# Minibinder design against a LysR family regulator

The target is a LysR family transcriptional regulator from Ramlibacter sp. WS9.

Target sequence: MLARAVPASEGVSPPEINLARLDLVSMRLLLECAARGSLSAAASHCHLSVAGASHRLARLEDALGTQLFYRHHRGLKLTEAGAAATGAAKAMMLAVDQLVQGVREAARSMPTGSSNTGRRRKGIDQISCSVSE

Starting binder sequence: GREILVARARAGDYEFRQYLRIFRDENGRRIIRVRNYVRRYDPNDPDPDNIEYWRQLFESDIPVPSEGDLERAINEALQSFLRAILYVLLNQ

The two are predicted to dock like this:
């Protein structure tokens, strides 16, 4: 039996891994923090407020279950997990253009036709709205 | 459709790859399937492109019924790749 009927923690349930927090903005922030050793400088380069950057970094570390940085003389220093994650993020960001091109090429090989069917239209739109090549 | 290698990374003693494939499901919906693979880094492997010797991690199907869905699919594919890397790192 649950202790409370309402999810009182104002949102995220504790036991669930929330990997939706891992996005391109957070990855760029990770890279900038690693390169600059300064949260405020990284925030500026990512067009985030310092508070917003701090929140995103904390969410990323929480999603990973480990710290990627620790404080040193009011700056940021990488942990060993942080160095590994930074290396992964660098490789991913270098691959973004290849991934974008791959997705676009795949989509060109299988066009949707003239009509743009949204998610709400899937249940109603029949064969007449879908055109296969 | 053919699989496309779209990402690779090295983290710790492991290396990772992500492939995409596009197809239509049973309802004619366009789907991008994302597959993530891992292996221990082996610089002496004479045939690293033989994906049979890689371990498949997470597979995701991303509906892309329109061009407007492609940016979301790119984000989800990248998040899926990082999720695969995190899974390995957290379970070492």
């Amino acid at each position: 039996m649950l202790a409370r009927a309402v999810p009182a923690s104002e949102g995220v349930s504790p036991p669930e891994i929330n990997l939706a927090r891992l996005d391109l903005v957070s990855m760029r922030l990770l890279l900038e923090c690693a390169a600059r050793g300064s949260l405020s400088a990284a925030a500026s380069h990512c067009h985030l407020s310092v508070a917003g950057a701090s929140h995103r970094l904390a969410r990323l570390e929480d999603a990973l279950g480990t710290q990627l940085f620790y404080r040193h003389h009011r700056g940021l220093k990488l942990t060993e997990a942080g160095a590994a994650a930074t290396g992964a993020a660098k490789a991913m960001m270098l691959a973004v253009d290849q991934l974008v091109q791959g997705v676009r090429e795949a989509a060109r090989s299988m066009p949707t036709g003239s009509s743009n069917t949204g998610r709400r239209r899937k249940g109603i739109d029949q064969i007449s709205c879908s055109v296969s090549e | 459709g053919r699989e496309i290698l779209v990402a690779r990374a090295r983290a710790g003693d492991y290396e990772f790859r992500q492939y995409l494939r596009i197809f239509r499901d049973e309802n004619g919906r366009r789907i991008i399937r994302v597959r993530n693979y891992v292996r221990r880094y082996d610089p002496n492997d004479p045939d690293p492109d033989n994906i049979e010797y890689w371990r498949q991690l997470f597979e995701s199907d991303i509906p892309v019924p329109s061009e407007g869905d492609l940016e979301r699919a790119i984000n989800e594919a990248l998040q899926s790749f990082l999720r695969a890397i995190l899974y390995v790192l957290l379970n070492q």

All structures and effects described here are computed from models of the binding interface, not measured.

## Round 1: position 86

Mutating the binder from L to Q at position 86 is predicted to diminish binding sharply. L86 sits on the binder's helix against target L64, and the mutant has no reliable pose. A polar amide is probably a poor substitute in this leucine-to-leucine contact.

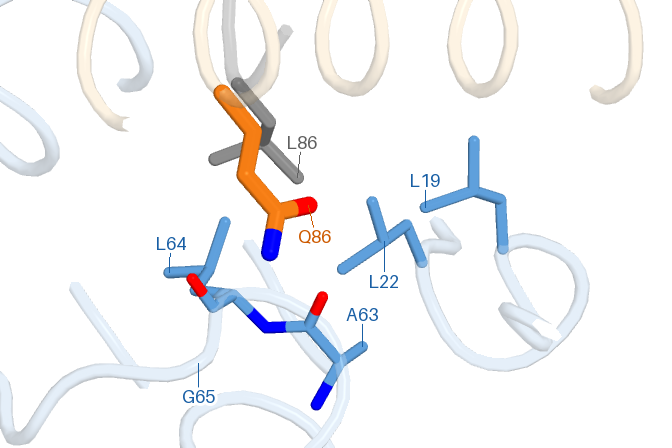
L to Q at position 86, overlaid on the earlier pose near target L22 and L64, with the old side chain gray, the new one orange and target residues blue. The close-ups each come from a single predicted structure, whose polar contacts are dashed; the text follows the consensus of the predictions, so the two can differ.

## Round 2: positions 65 and 85

Together, P to Y at position 65 and I to R at position 85 are predicted to diminish binding greatly. The binder's loop residue P65 only grazes target T112, while I85 on its helix rests on target A88. The mutant cannot be placed with confidence. A long, charged arginine may fit badly against alanine, though losing the rigid proline could also matter.

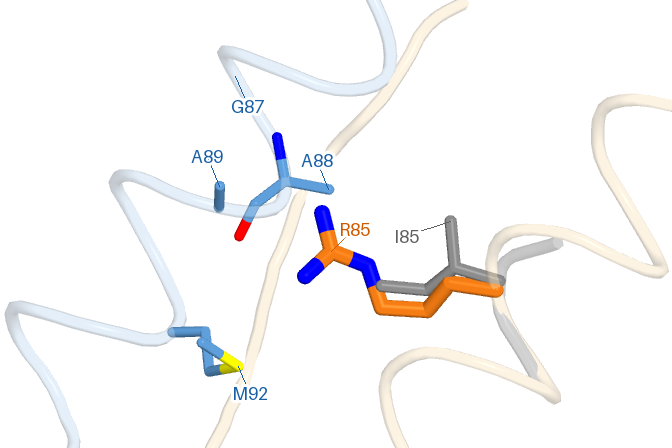
I to R at position 85, overlaid on the earlier pose near target G87, A88 and M92.

## Round 3: position 70

L to Q at position 70 is predicted to diminish binding. In the working design, this helix leucine covers target A107, whose methyl group offers an amide nothing to hydrogen-bond with. That mismatch may be why the mutant's placement is uncertain.

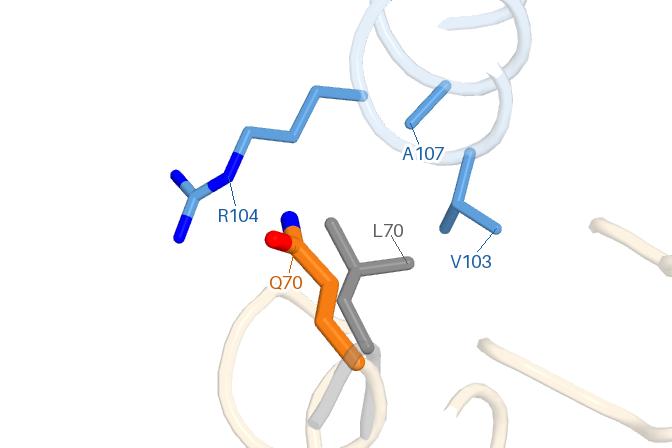
L to Q at position 70, overlaid on the earlier pose near target V103, R104 and A107.

## Round 4: positions 6, 65 and 79

This round combines V to T at position 6, P to H at position 65 and Q to E at position 79, and is predicted to diminish binding steeply. V6, on the binder's first strand, lies against target L99 and G102, and binder Q79 hydrogen-bonds to the backbone of target L22. Threonine adds a hydroxyl to a nonpolar contact, and glutamate replaces an amide with a charge. With no dependable pose, neither effect can be separated from the loop mutation.

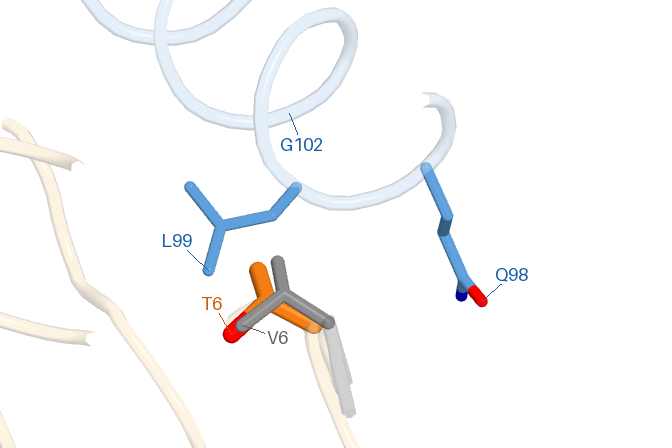
V to T at position 6, overlaid on the earlier pose near target Q98, L99 and G102.

## Round 5: positions 23 and 79

Pairing F to I at position 23 with Q to E at position 79 is predicted to diminish binding. F23, on the binder's second strand, only brushes target M110. Charged glutamate cannot donate a hydrogen bond as glutamine can, which may cost the link to target L22. The pose is unresolved, however, and either mutation could be responsible.

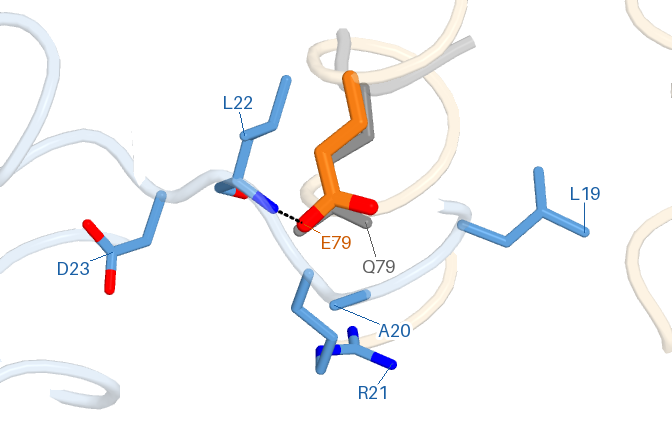
Q to E at position 79, with target L19, R21, L22 and D23.

## Round 6: position 78

L to F at position 78 is predicted to leave binding essentially unchanged. On the binder's helix, L78 meets target L24, M92, V96 and L99. In a shifted pose, the ring trades target L99 for M27, and binder F81 gains target M92. This hydrophobic patch seems to accept either side chain, and the working design keeps leucine.

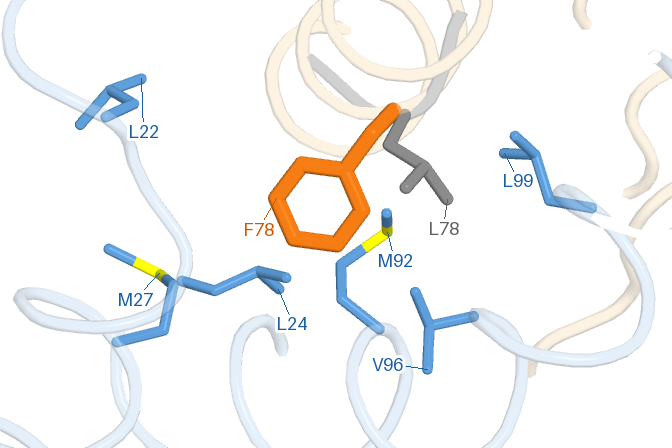
L to F at position 78 near target L24, M27, M92, V96 and L99, with the old binder overlaid on the new pose.

## Round 7: positions 8 and 30

With R to V at position 8 and R to E at position 30, the changes are predicted to diminish binding. Binder R8 has no lasting target contact. R30, on the third strand, hydrogen-bonds to the backbone of target A107 and M110 and leans on M110 and T112. Arginine suits the carbonyls exposed at a helix end, whereas glutamate would tend to repel them. This is a plausible cause, but the mutant gives no trustworthy pose and neither change is tested alone.

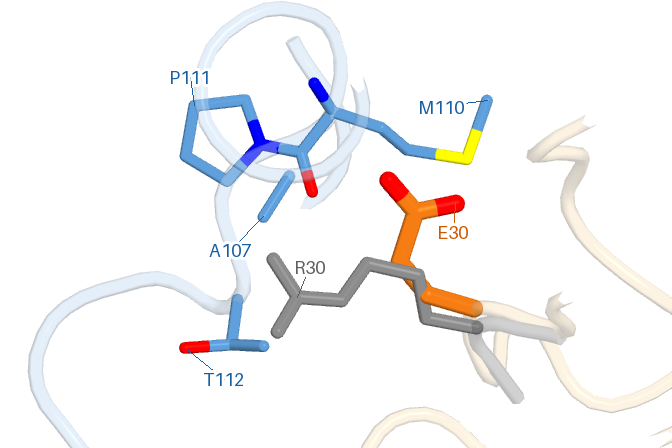
R to E at position 30, overlaid on the earlier pose near target A107, M110, P111 and T112.

## Round 8: positions 82 and 89

L to F at position 82 and L to M at position 89 are together predicted to boost binding greatly. On the binder's helix, L82 touches target L22, M27 and M92. As the pose shifts, F82 leaves L22, keeps both methionines and reaches target I17, L64, A85, A88 and A89. The small alanines probably leave room for a broad ring.

Binder M89 settles onto target A84, which L89 only skims. Binder L86 and L90 also gain A84, and binder Q79 adds a hydrogen bond to the backbone of target L19. The mutations share the credit, and both enter the working design.

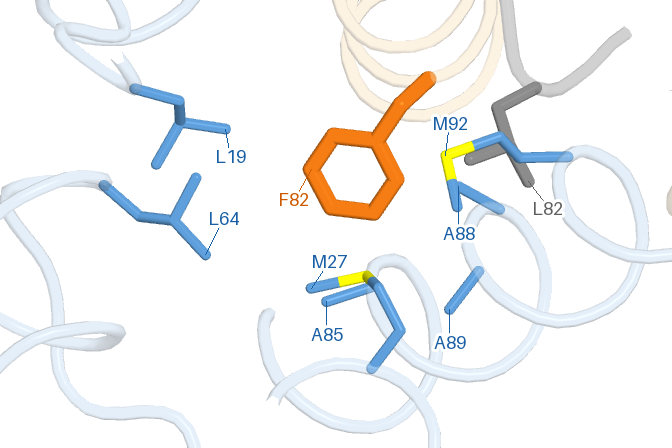
L to F at position 82, with target M27, L64, A85, A88, A89 and M92.

## Round 9: positions 33, 86 and 89

The combination of R to I at position 33, L to V at position 86 and M to I at position 89 is predicted to diminish binding severely. Binder position 33 has no steady contact either way, and I89 still meets target A84. V86, perhaps too short, loses leucine's hold on target A84 and A85. The pose moves, costing binder R30 its hydrogen bond to target M110, and separating binder L70 from target A107 and binder F81 from target A95.

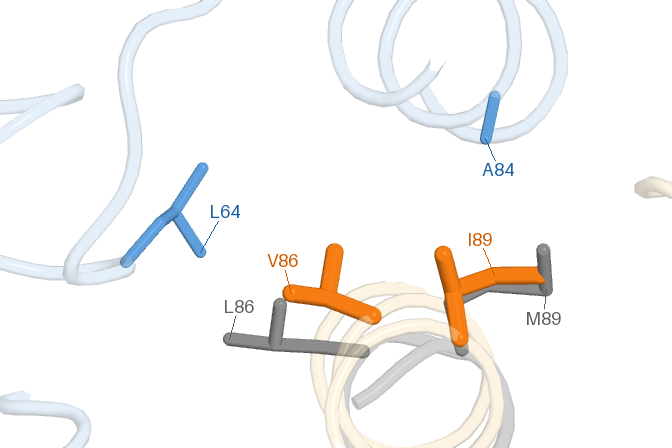
L to V at position 86 and M to I at position 89 near target L64 and A84, with the old binder overlaid on the new pose.

## Round 10: position 19

Y to R at position 19 is predicted to boost binding. Neither side chain, on the binder's second strand, touches the target consistently, so direct contacts do not explain the gain. The effect may be indirect, since the pose shifts and binder L86 regains target L64. R19 joins the working design.

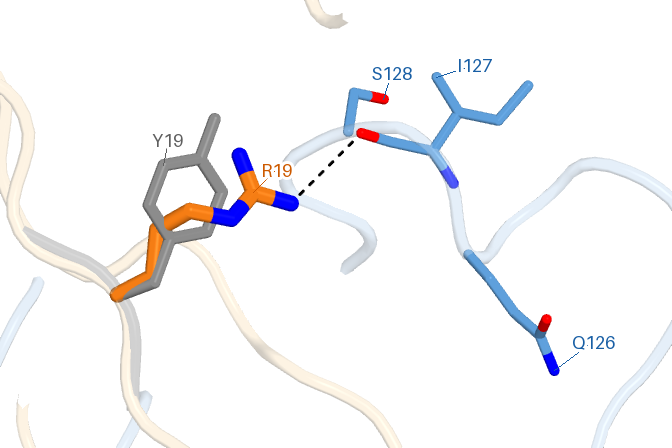
Y to R at position 19 with target Q126, I127 and S128, and the old binder overlaid on the new pose.

## Round 11: positions 7, 32 and 82

A to Y at position 7, I to V at position 32 and F to L at position 82 are jointly predicted to diminish binding sharply. On the binder's strands, A7 lightly touches target A95 and Q98, and I32 grazes target V103. No reliable pose emerges. Leucine may underfill the space F82 occupies among target M27, L64, A88 and M92, although a bulky Y7 could also crowd the interface.

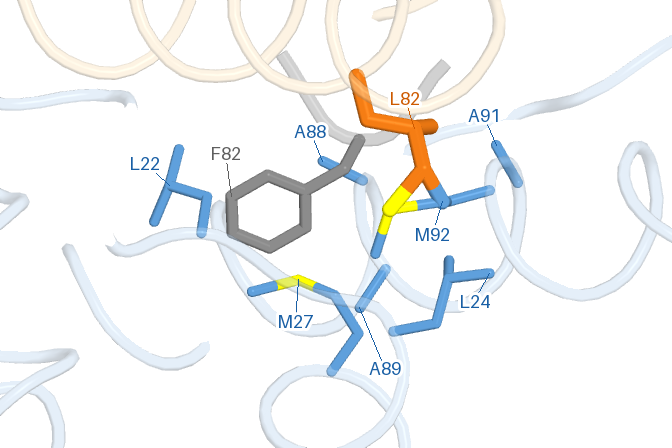
F to L at position 82, with target L22, M27, A88, A89 and M92.

## Round 12: positions 56, 63 and 79

Introducing Q to L at position 56, P to V at position 63 and Q to E at position 79 is predicted to diminish binding greatly. On the binder's fourth strand, previously without steady contact at these positions, L56 brushes target A8 and V63 meets target M1. Binder E79 stays against target L19 and L22 but loses the hydrogen bonds to their backbone, consistent with a missing donor. The shifted pose also separates binder L5, L70 and F82 from target Q98, V103 and L64, respectively.

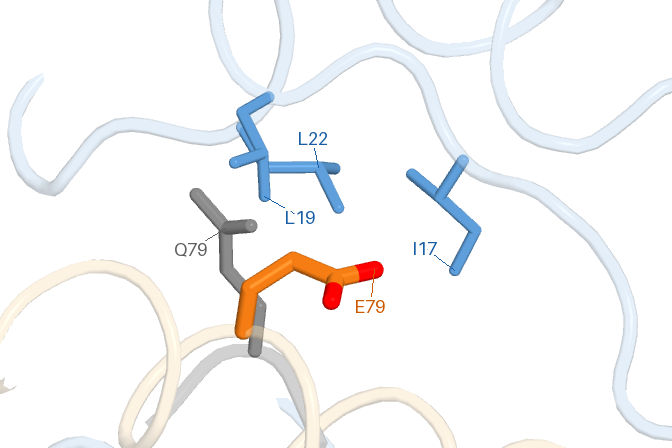
Q to E at position 79, with target I17, L19 and L22.

## Round 13: positions 5 and 49

L to F at position 5, alongside D to H at position 49, is predicted to diminish binding steeply. The binder's loop position 49 makes no lasting contact before or after. As the pose moves, the first strand loses the backbone hydrogen bond from binder L5 to target Q98 and the main-chain bond between binder V6 and target L99. The new ring may displace the strand, though its effect is not isolated.

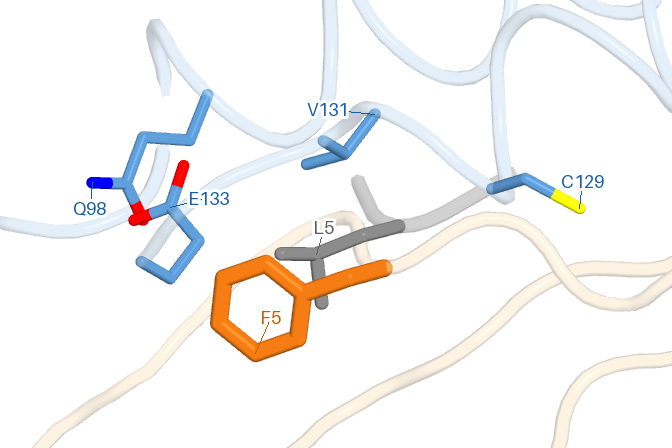
L to F at position 5, with target Q98, C129, V131 and E133.

## Round 14: positions 11, 66 and 85

Combined, A to V at position 11, S to N at position 66 and I to V at position 85 are predicted to boost binding. Binder V11 reaches target G87, which alanine does not, and V85 keeps the contact with target A88. In the binder's loop, N66 only grazes target T112, like serine. Binder L78 gains target A95 and binder F81 gains target A91, while binder I74 loses target L99. The valines may fit this flat glycine and alanine surface more closely, but no single mutation can be credited. The working design takes all three.

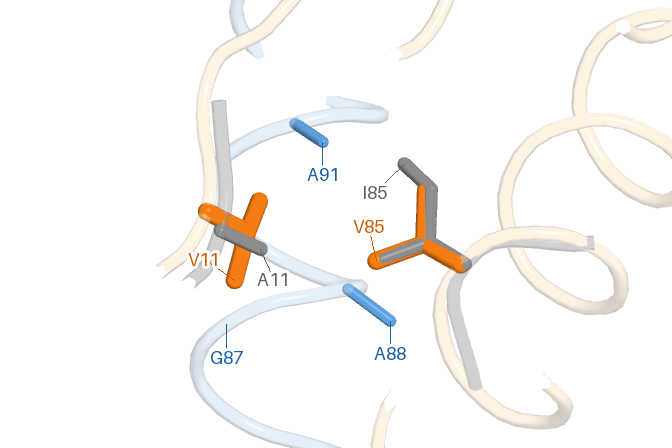
I to V at position 85 and A to V at position 11 near target G87, A88 and A91, with the old binder overlaid on the new pose.

## Round 15: positions 5 and 9

L to Q at position 5 with A to Y at position 9 is predicted to diminish binding severely. Binder Y9 extends alanine's contact with target A91 to K90 and L94, but Q5 loses the backbone hydrogen bond to target Q98. Binder I4 moves from target G102 to A106, and V11 leaves target G87. New contacts from binder R30 to target A107 and binder I74 to target L99 apparently cannot offset the disturbed first strand.

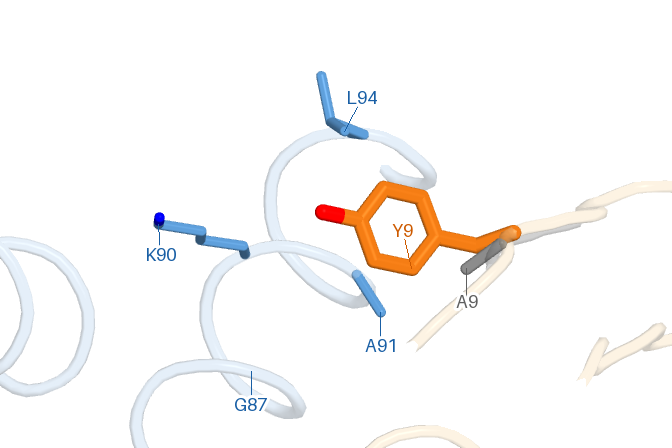
A to Y at position 9 near target G87, K90, A91 and L94, with the old binder overlaid on the new pose.

## Round 16: positions 6, 70 and 82

The set of V to N at position 6, L to I at position 70 and F to H at position 82 is predicted to diminish binding greatly. Binder V6 lies on target L99 and G102, L70 on target V103 and A107, and F82 among target methionines and alanines. Asparagine and histidine bring polarity to these largely nonpolar sites, and isoleucine moves the branch point. Any of these could explain why no convincing pose remains.

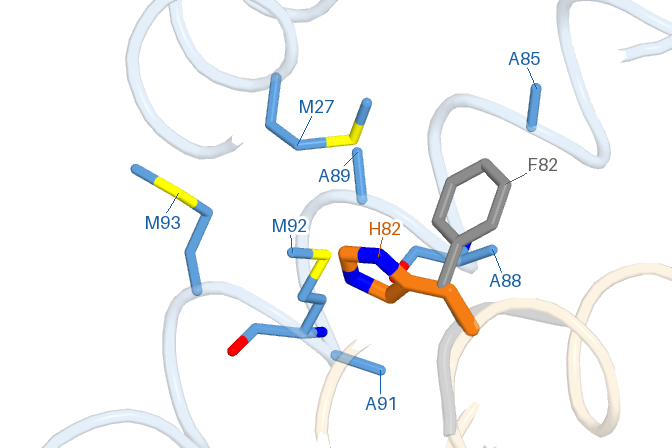
F to H at position 82, overlaid on the earlier pose near target M27, A88, A89 and M92.

## Round 17: positions 9, 71 and 81

Changing A to Y at position 9, E to F at position 71 and F to I at position 81 is predicted to diminish binding sharply. Binder A9 and F81 both rest on target A91, with F81 also covering A95, while binder E71 has no steady contact. Enlarging one neighbor and shrinking the other may spoil their shared fit, but the mutant's pose is too uncertain to tell.

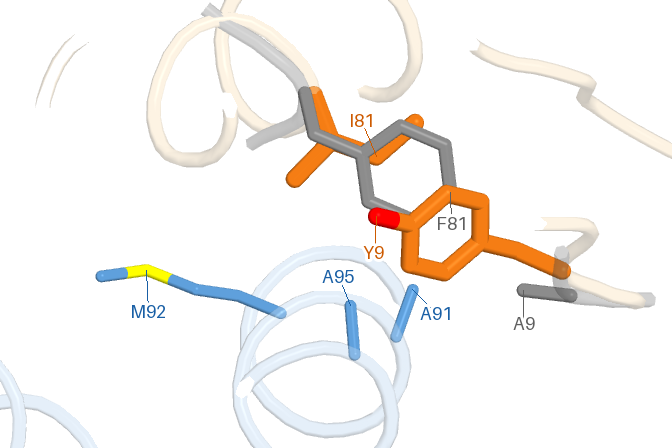
F to I at position 81 and A to Y at position 9, overlaid on the earlier pose near target A91, M92 and A95.

## Round 18: positions 7 and 86

A to G at position 7 plus L to M at position 86 is predicted to diminish binding. Binder G7 keeps the light touch on target A95 and Q98, and M86 retains target A84 and A85 while exchanging L64 for A88. In the shifted pose, binder I4 gains target E105 and A106 and binder L20 gains target L99, but binder V6 loses its main-chain bond to L99. Glycine may loosen the strand, or methionine may fit less well than leucine.

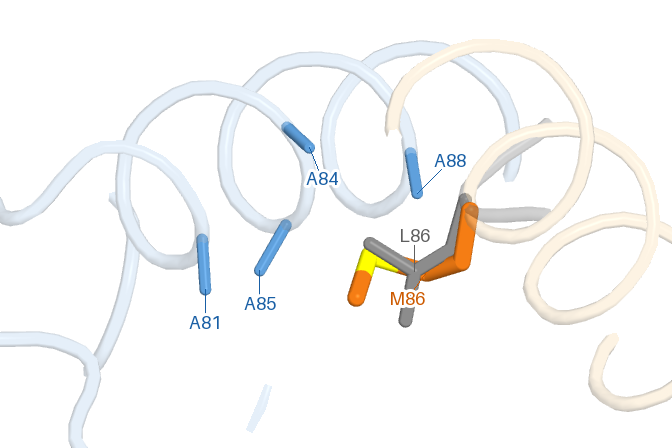
L to M at position 86 near target A81, A84, A85 and A88, with the old binder overlaid on the new pose.

## Round 19: positions 71 and 74

Together, E to F at position 71 and I to V at position 74 are predicted to diminish binding steeply. On the binder's helix, F71 finds no steady partner, and the shorter V74 gives up target V100 and V103 for L99. The pose moves, bringing binder R55 to target A3 and binder R83 to target I17, but breaking the bond from binder L5 to target Q98. Isoleucine's extra reach may help seat the helix, though F71 could contribute to the loss.

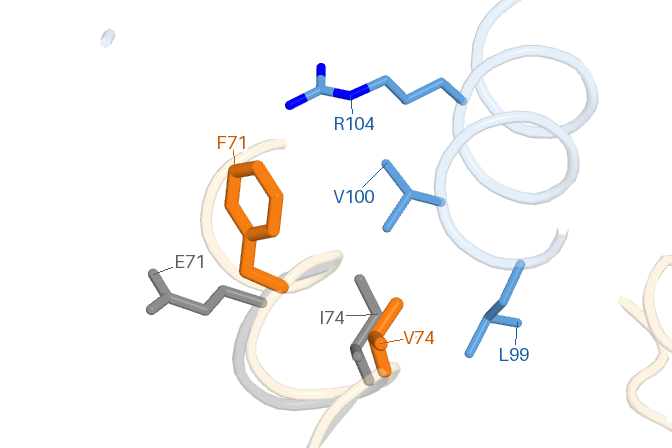
I to V at position 74 and E to F at position 71 near target L99, V100 and R104, with the old binder overlaid on the new pose.

## The final design

The best design comes from round 14 and carries the mutations of rounds 8, 10 and 14. Its interface is modelled with confidence, and the mutations are predicted to boost binding greatly over the start.

Final binder sequence: GREILVARARVGDYEFRQRLRIFRDENGRRIIRVRNYVRRYDPNDPDPDNIEYWRQLFESDIPVPNEGDLERAINEALQSFFRAVLYVMLNQ

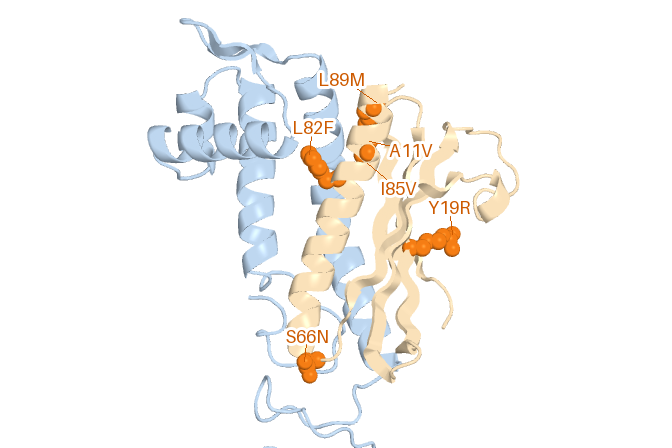
The final complex, with the target pale blue, the binder pale orange and side chains that differ from the start as orange spheres.

## What this target wants

The predictions favor a hydrophobic binder helix laid along target A81 to A107. Binder F82 supplies a large ring among target M27, L64, A88, A89 and M92. Leucine suits binder positions 70 and 86, position 78 accepts leucine or phenylalanine, and I74, F81, V85, M89 and L90 extend the nonpolar face.

Alongside, the models favor compact side chains at binder V6, A9 and V11, with backbone hydrogen bonds from L5 and V6 to target Q98 and L99. Binder R24 and R30 offer donors to the backbone at the target helix's end. Glutamine at binder position 79 and arginine at 19 are also favored, the latter without a direct contact to explain it.

The clearest thing to avoid is a polar residue on the helix face, as at binder positions 70 and 86. Combined mutations suggest, less certainly, avoiding acids at 30 and 79, smaller side chains at 74, 81, 82 and 86, and bulky rings on the first strand.